User: The target is the Vps5 domain-containing protein from Toxocara canis.

Target sequence: MGDMEQMLNPLLRAVETIASYRRELSTNSRSFSKALSMLASCEENTALARALSHLTEAHENVAQQYAIQAERDTALLTELINEQLHIILTLKELFFERVKVWQNWQAAQQSLSKKKELKARYELAGRADRANQAKDEVTNVRVFASFWFYFIHL

Starting minibinder: DSAIEQFIAFSELLIKQAKIMIALSDDPDDIAEYRRYLSELNSLKRKLEAKKRAGKRISPAELERISSVFIRTMEAIRRFEQKLKNQ

The predicted pose of the binder on its target:
Amino acid sequence: MGDMEQMLNPLLRAVETIASYRRELSTNSRSFSKALSMLASCEENTALARALSHLTEAHENVAQQYAIQAERDTALLTELINEQLHIILTLKELFFERVKVWQNWQAAQQSLSKKKELKARYELAGRADRANQAKDEVTNVRVFASFWFYFIHL
Amino acid sequence: DSAIEQFIAFSELLIKQAKIMIALSDDPDDIAEYRRYLSELNSLKRKLEAKKRAGKRISPAELERISSVFIRTMEAIRRFEQKLKNQ
Repeated sequence: MGDMEQMLNPLLRAVETIASYRRELSTNSRSFSKALSMLASCEENTALARALSHLTEAHENVAQQYAIQAERDTALLTELINEQLHIILTLKELFFERVKVWQNWQAAQQSLSKKKELKARYELAGRADRANQAKDEVTNVRVFASFWFYFIHL
Repeated sequence: DSAIEQFIAFSELLIKQAKIMIALSDDPDDIAEYRRYLSELNSLKRKLEAKKRAGKRISPAELERISSVFIRTMEAIRRFEQKLKNQ
């Protein structure tokens, strides 16, 4: 689980970086195409002007392809990677909650021991009213300790 | 006292579990079921917090209601986890 997260984060960053570079290449190819078009319009040599016009068209097509690829990469691969990362992080949260449940059960067992000791001290002192109150507290602690235990064994 | 705090803590655990089950489920009927438990648990937690502030104890009738909500929610968690294992 942690190993998958470690690999998916760098992959996500790499995909985003590649898309950014492709957008930049699209922009630069379009600028280059504009410069070639201006040069072709000023060129007296007919064969050279025609060659420059073909190169202009080629770089406009290249610019369009880079733009399309950048959008596809972002929409498909980045979305899939983020979905997988979200699932992984949510499952890790479940695991951490189970550790907390074990800790809470241990604390409830300690509280139960203390309440039982208190009940016993009141009984020894002949304080039946206080011993009955302590008995009720032991019951409540036993009930919530059983819920923590039940959850552990789901 | 300490008992009410523990019931509040358990309700907070079940609330987190219900939210996770909603987030991971694709079935609208299951999501609706989990949202009902989440609503019941939030209402229960608020009542327990109010009782704690008032310094009151949990009555036997209240303990029965708390237990019912907790047990039903834990049974839903068991069914959810079984669905995950079968996938």

The structures and binding effects discussed here all come from computation, not from measurement.

Could you tell me whether the I77H swap is predicted to make this a weaker binder?

Advisor: Yes, a much weaker one. The binder's Ile77, in helix 3, rests against the target's Leu154. With histidine there, the binder can no longer be placed reliably on the target, so there are no new contacts to compare. A polar ring is probably a poor partner for that leucine. The starting sequence remains the working design.

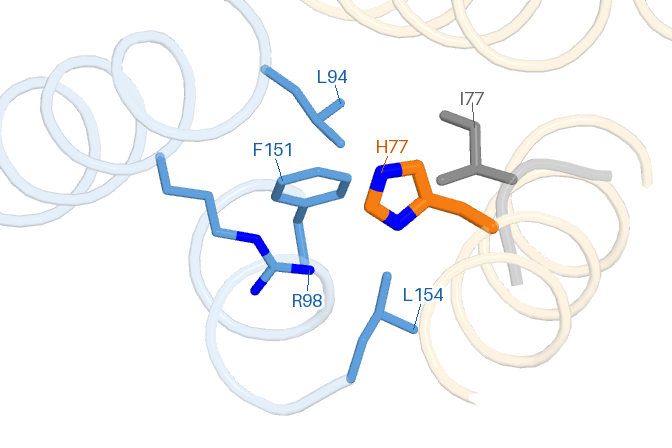
The I77H swap near the target's Leu94, Arg98, Phe151 and Leu154, with the old side chain in gray, the new one in orange and target residues in blue. Throughout, dashed lines are the polar contacts of just the one model drawn; the text counts only contacts that most of the models share.

User: Would L24A hurt the binder's grip on the target?

Advisor: No, it is predicted to improve it. In helix 1, alanine touches the target's Thr90 just as leucine does. The difference appears elsewhere: the binder's Phe80 now meets the target's Thr90 and Leu94, and its Leu84 reaches the target's Ile87. The smaller side chain may let helix 3 settle closer. L24A joins the working design.

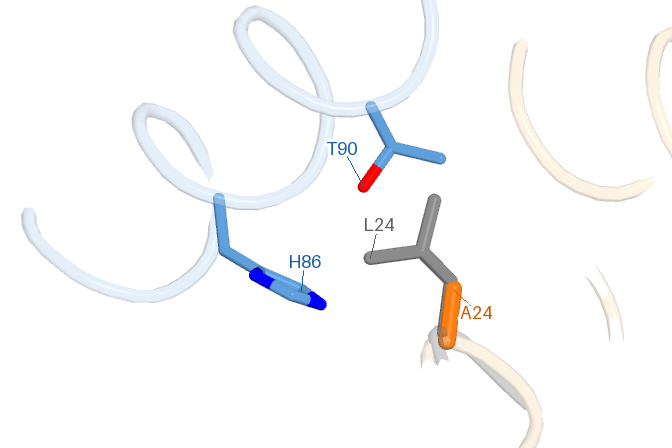
L24A beside the target's His86 and Thr90, with the old binder overlaid on the new pose.

User: Up, down or flat: binding after F10Y and L14A together?

Advisor: Sharply down in the prediction, so neither is kept. In helix 1, the binder's Phe10 sits against the target's Phe147, Trp148 and Phe151, and its Leu14 also touches Phe151. The mutant has no dependable bound position. Tyrosine may push a hydroxyl into this oily patch, and alanine may leave a gap, but their effects cannot be separated.

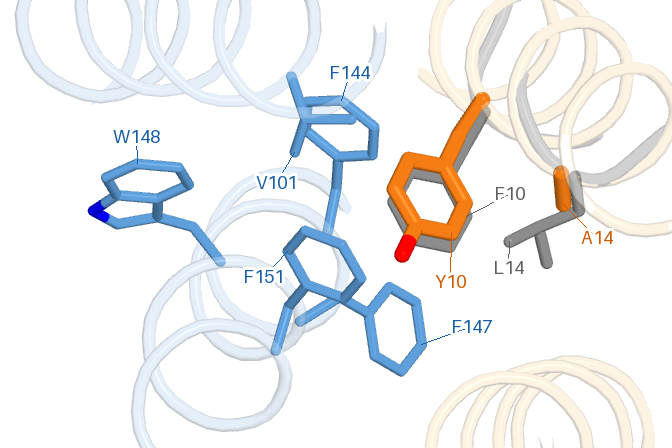
F10Y and L14A with the target's Val101, Phe144, Phe147, Trp148 and Phe151.

User: I wonder whether M74T makes it a weaker binder.

Advisor: Yes, weaker by prediction. The binder's Met74 stretches from helix 3 across the target's Phe147, Tyr150 and Phe151. Threonine keeps Tyr150 and picks up Leu154, but loses both phenylalanines. It is probably too short and polar to cover those rings, so methionine stays.

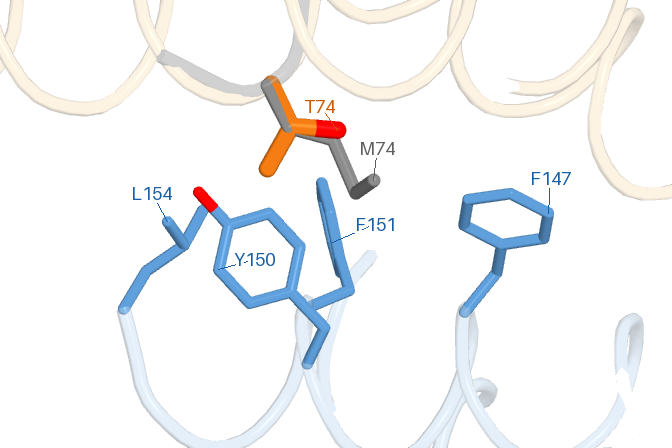
M74T with the target's Phe147, Tyr150, Phe151 and Leu154.

User: Would the Q6R mutant have a poorer hold on the target?

Advisor: Yes, it is expected to bind less well. Like Gln6, arginine lies against the target's Phe144, but it finds no salt bridge. The binder's Glu81 gains the target's Leu91, while its Ala3 loses the target's Phe144 and its Phe7 loses Val143. The longer side chain may nudge the start of helix 1 out of place. The swap is dropped.

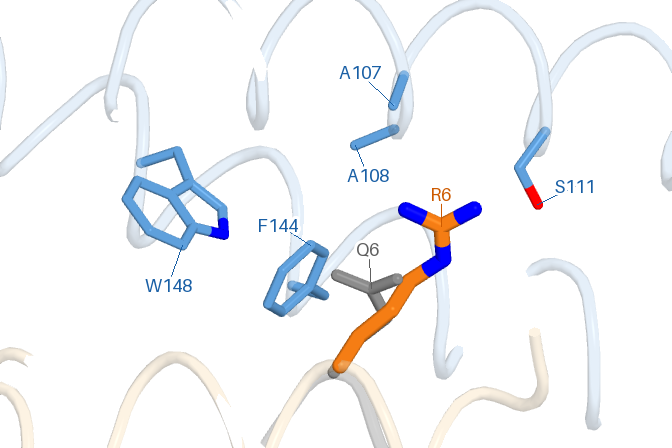
Q6R with the target's Ala107, Ala108, Ser111, Phe144 and Trp148.

User: And predicted binding after F7M: up, down or flat?

Advisor: Up. The binder's Phe7 touches the target's Val143, Phe144 and Phe147, whereas methionine lies against Asn140 and Phe144. Nearby, the binder's Ala3 loses Phe144, but its Asp1 gains a backbone hydrogen bond to the target's Ser111, its Gln6 meets Ala108 and its Ala9 meets Trp148. A flexible side chain seems to let helix 1 seat better than a rigid ring does. The working design now carries L24A and F7M.

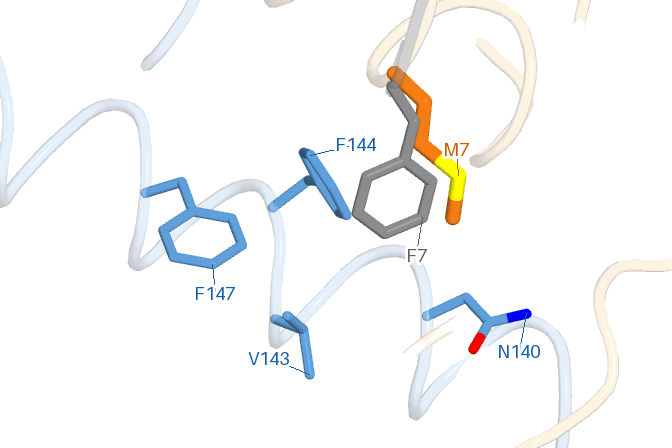
F7M with the target's Asn140, Val143, Phe144 and Phe147.

User: Can you tell me whether M74L leaves the binder weaker?

Advisor: Not weaker, just about equivalent in the model. Leucine keeps methionine's contacts with the target's Phe147, Tyr150 and Phe151 and adds Leu154, although the binder's Gln17 loses a hydrogen bond to the backbone of the target's Leu94. Alongside the threonine result, this suggests that position 74 needs a sizeable nonpolar side chain. With no clear gain, the working design keeps Met74.

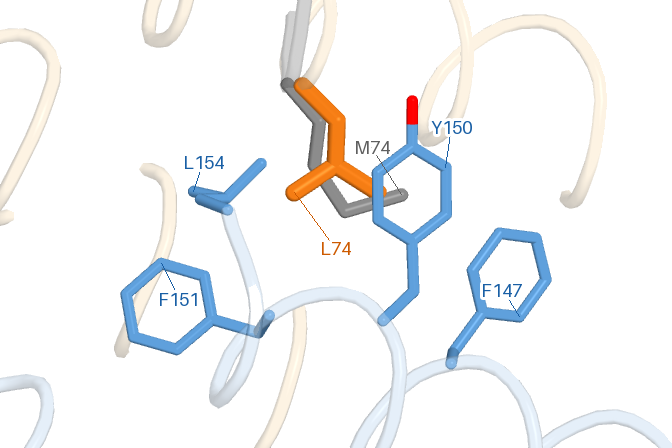
M74L with the target's Phe147, Tyr150, Phe151 and Leu154.

User: Would Q6W loosen the grip?

Advisor: Yes, the predicted loss is large. The binder's Gln6 touches the target's Ala108 and Phe144; tryptophan spreads over Asn104, Ala107, Phe144 and Trp148. However, the backbone hydrogen bonds from the binder's Asp1 and Ala3 to the target's Ser111 and Glu137 disappear, as does the contact between the binder's Phe70 and the target's Phe144. As with arginine, extra bulk appears to displace the neighbors. Gln6 stays.

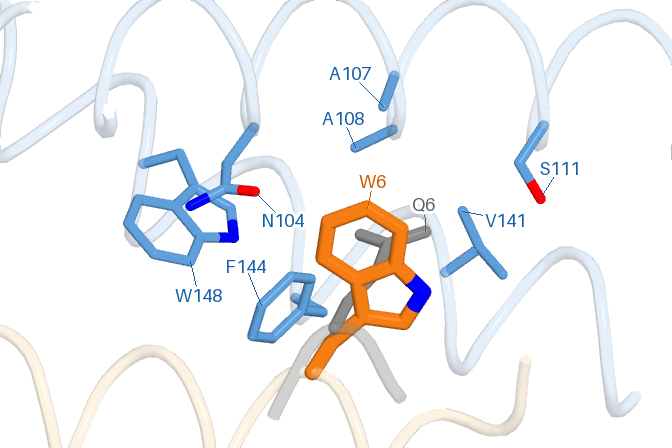
Q6W with the target's Asn104, Ala107, Ala108, Ser111, Val141, Phe144 and Trp148.

User: Does binding go up, go down or stay flat with M21F plus I58L?

Advisor: It is computed to go down. The binder's Met21, in helix 1, has no consistent target contact, while phenylalanine reaches the target's Leu94. In the binder's loop, Ile58 only grazes the target's Asn140, and leucine makes no lasting contact. The binder's Gln6 and Phe10 also lose the target's Phe144, and its Gln17 loses the hydrogen bond to Leu94. Either swap could be responsible, and neither is carried forward.

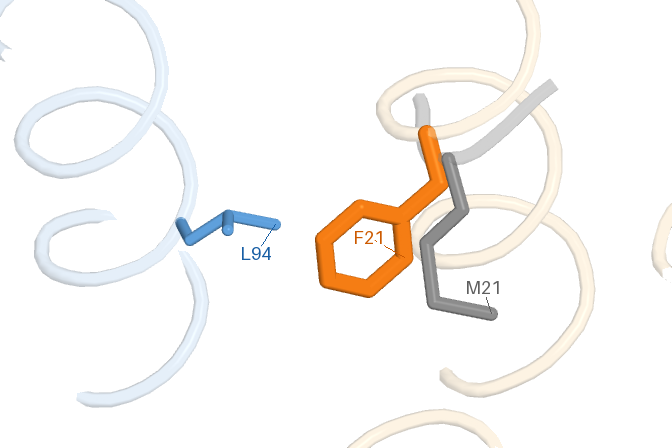
M21F beside the target's Leu94.

User: I'd like to know whether D1S with F70M gives a weaker binder.

Advisor: Not weaker; predicted to be stronger, in fact. At the binder's N-terminus, serine keeps aspartate's hydrogen bond to the target's Ser111, as suits a bond made through the backbone. In helix 3, Phe70 touches the target's Phe144, while methionine reaches Phe147 too. The binder's Gln6 loses Phe144, but its Pro60, Leu63 and Ile66 gain the target's Asp136, Asn140 and Phe144, respectively. Helix 3 may fit more closely, though neither swap can be credited alone. Both enter the working design.

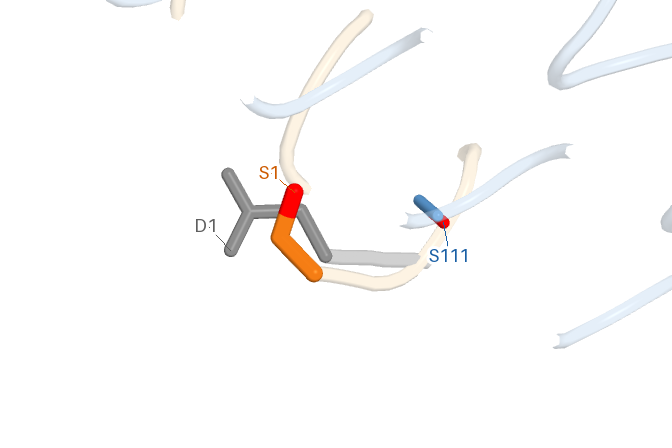
D1S beside the target's Ser111.

User: Would the L13R mutant weaken the hold?

Advisor: Yes, severely, according to the prediction. The binder's Leu13 nestles against the target's Val101, Trp148 and Phe151. Arginine keeps the first two and forms a salt bridge with the target's Glu97, but loses Phe151 and comes close to the positive Lys100. The binder's Lys16 loses its own bridge to Glu97, and its Met7 and Phe10 lose the target's Asn140 and Phe144. Even with another new bridge, from the binder's Arg57 to the target's Asp136, charge seems a poor trade for nonpolar packing. Leu13 stays.

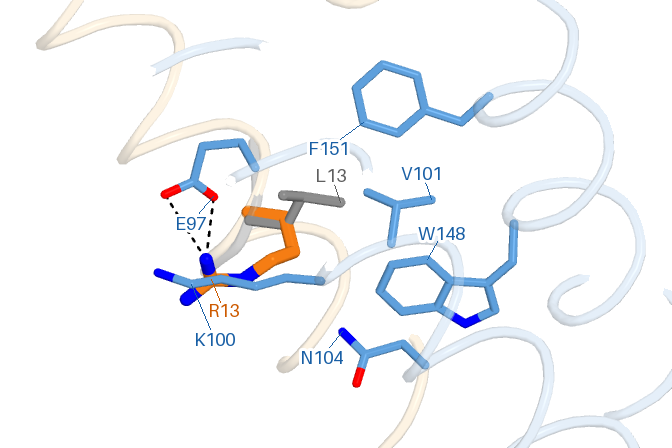
L13R with the target's Glu97, Lys100, Val101, Asn104, Trp148 and Phe151.

User: Up, down or flat for A9V?

Advisor: Flat, as modelled. Alanine and valine both lean from helix 1 onto the target's Trp148, and the binder's Gln6 gains a hydrogen bond to the target's Ser111. There appears to be room for a slightly larger side chain, but little to gain from it. The working design keeps Ala9.

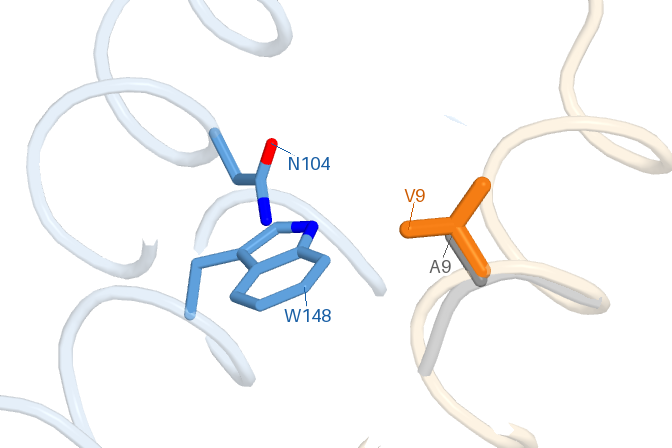
A9V with the target's Asn104 and Trp148.

User: I wonder if L14I produces a weaker binder.

Advisor: Yes, far weaker in the prediction. Both leucine and isoleucine touch the target's Phe151, so the local contact does not explain it. Elsewhere, the binder's Glu81 gains the target's Leu94, while its Met7, Pro60 and Leu63 lose the target's Asn140, Asp136 and Phe144. Isoleucine branches closer to the backbone and might alter how the binder's helices fit together. Leu14 is retained.

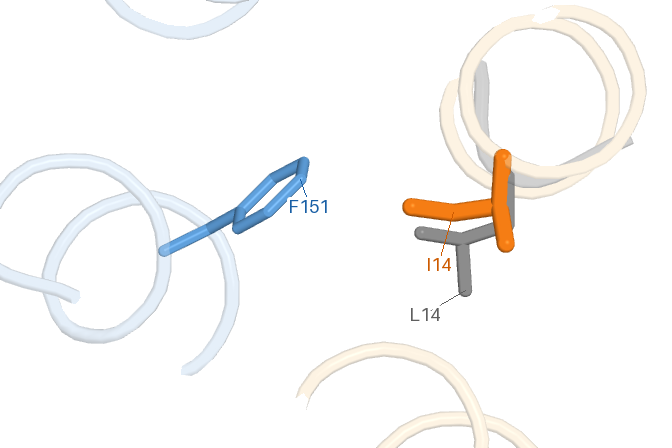
L14I beside the target's Phe151.

User: Would A24M together with S67V hurt the grip?

Advisor: Yes, binding is expected to weaken. The binder's Ala24 touches the target's Thr90, and methionine adds Ile87. In helix 3, valine contacts the target's Phe147 just as Ser67 does. But the binder's Gln17 loses its hydrogen bond to the target's Leu94, its Ile20 loses Glu93 and its Pro60 loses Asp136. Renewed crowding at position 24 would fit the L24A result, though valine may also contribute. Both swaps are set aside.

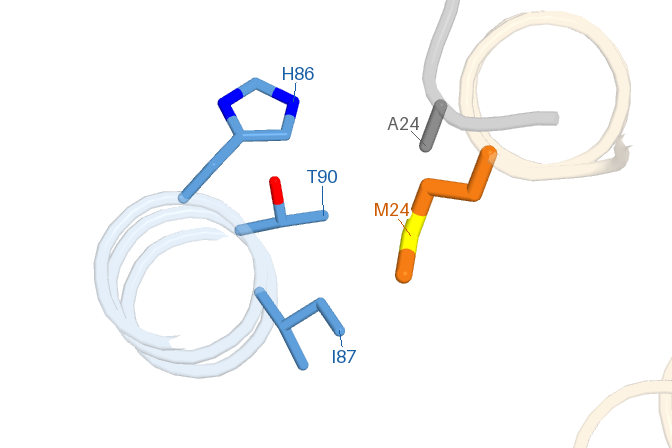
A24M with the target's His86, Ile87 and Thr90.

User: Binding after K16Y: up, down or flat?

Advisor: Predicted to be flat. The binder's Lys16, in helix 1, forms a salt bridge with the target's Glu97 but also sits near its like-charged Lys100. Tyrosine simply rests against Glu97, removing both attraction and repulsion, which may roughly cancel. The working design is unchanged.

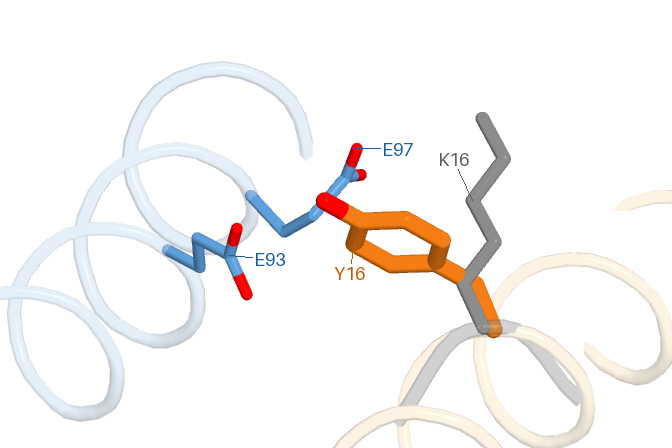
K16Y with the target's Glu93 and Glu97.

User: Could you say whether K16E makes the binder weaker?

Advisor: Not weaker; the computed binding is about the same. Glutamate lies against the target's Glu97, replacing the salt bridge with a meeting of like charges, while the repulsion from the target's Lys100 goes away. Since positive, neutral and negative side chains fare alike, this position probably contributes little. Lys16 stays.

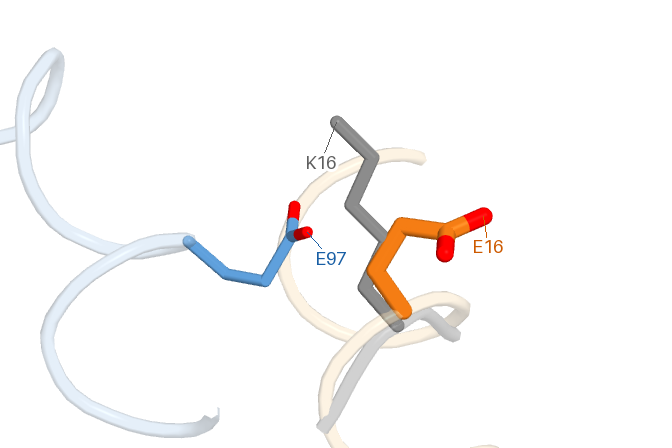
K16E beside the target's Glu97.

User: Which design comes out best overall?

Advisor: The one carrying D1S, F7M, L24A and F70M. It is predicted to bind far better than the starting design, and its interface is modelled with confidence.

Final sequence: SSAIEQMIAFSELLIKQAKIMIAASDDPDDIAEYRRYLSELNSLKRKLEAKKRAGKRISPAELERISSVMIRTMEAIRRFEQKLKNQ

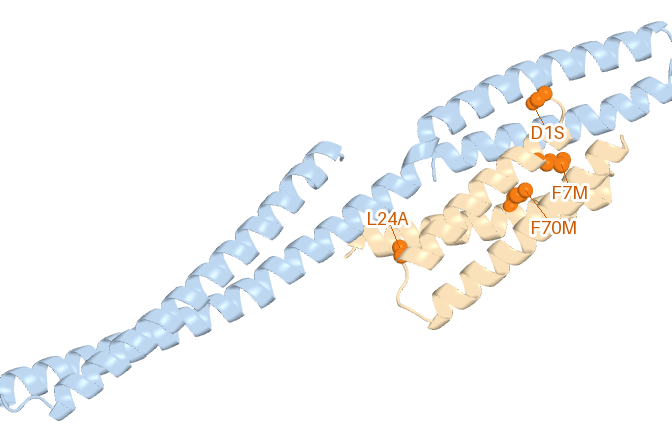
The final complex, with the target in pale blue, the binder in pale orange and the side chains that differ from the start as orange spheres.

User: So what does this target want from a binder?

Advisor: The predictions favor close nonpolar packing on the target's aromatic patch of Phe144, Phe147, Trp148, Tyr150 and Phe151. Binder helix 1 covers it with Phe10, Leu13 and Leu14, with leucine strongly preferred to isoleucine at 14. Helix 3 supplies methionine or leucine at 74, and Ile77 against the target's Leu154.

Smaller or more flexible side chains can help around that core. The predictions favor methionine at binder position 7, Met70 in combination with Ser1, and alanine at 24, which appears to let the binder's Phe80 and Leu84 reach the target's Ile87, Thr90 and Leu94. Position 9 accepts alanine or valine, and charge at 16 seems to matter little.

They disfavor bulky arginine or tryptophan at binder position 6, and the charged or polar replacements tried at 13, 74 and 77. A new contact or salt bridge is unlikely to help if it unseats the packing around it.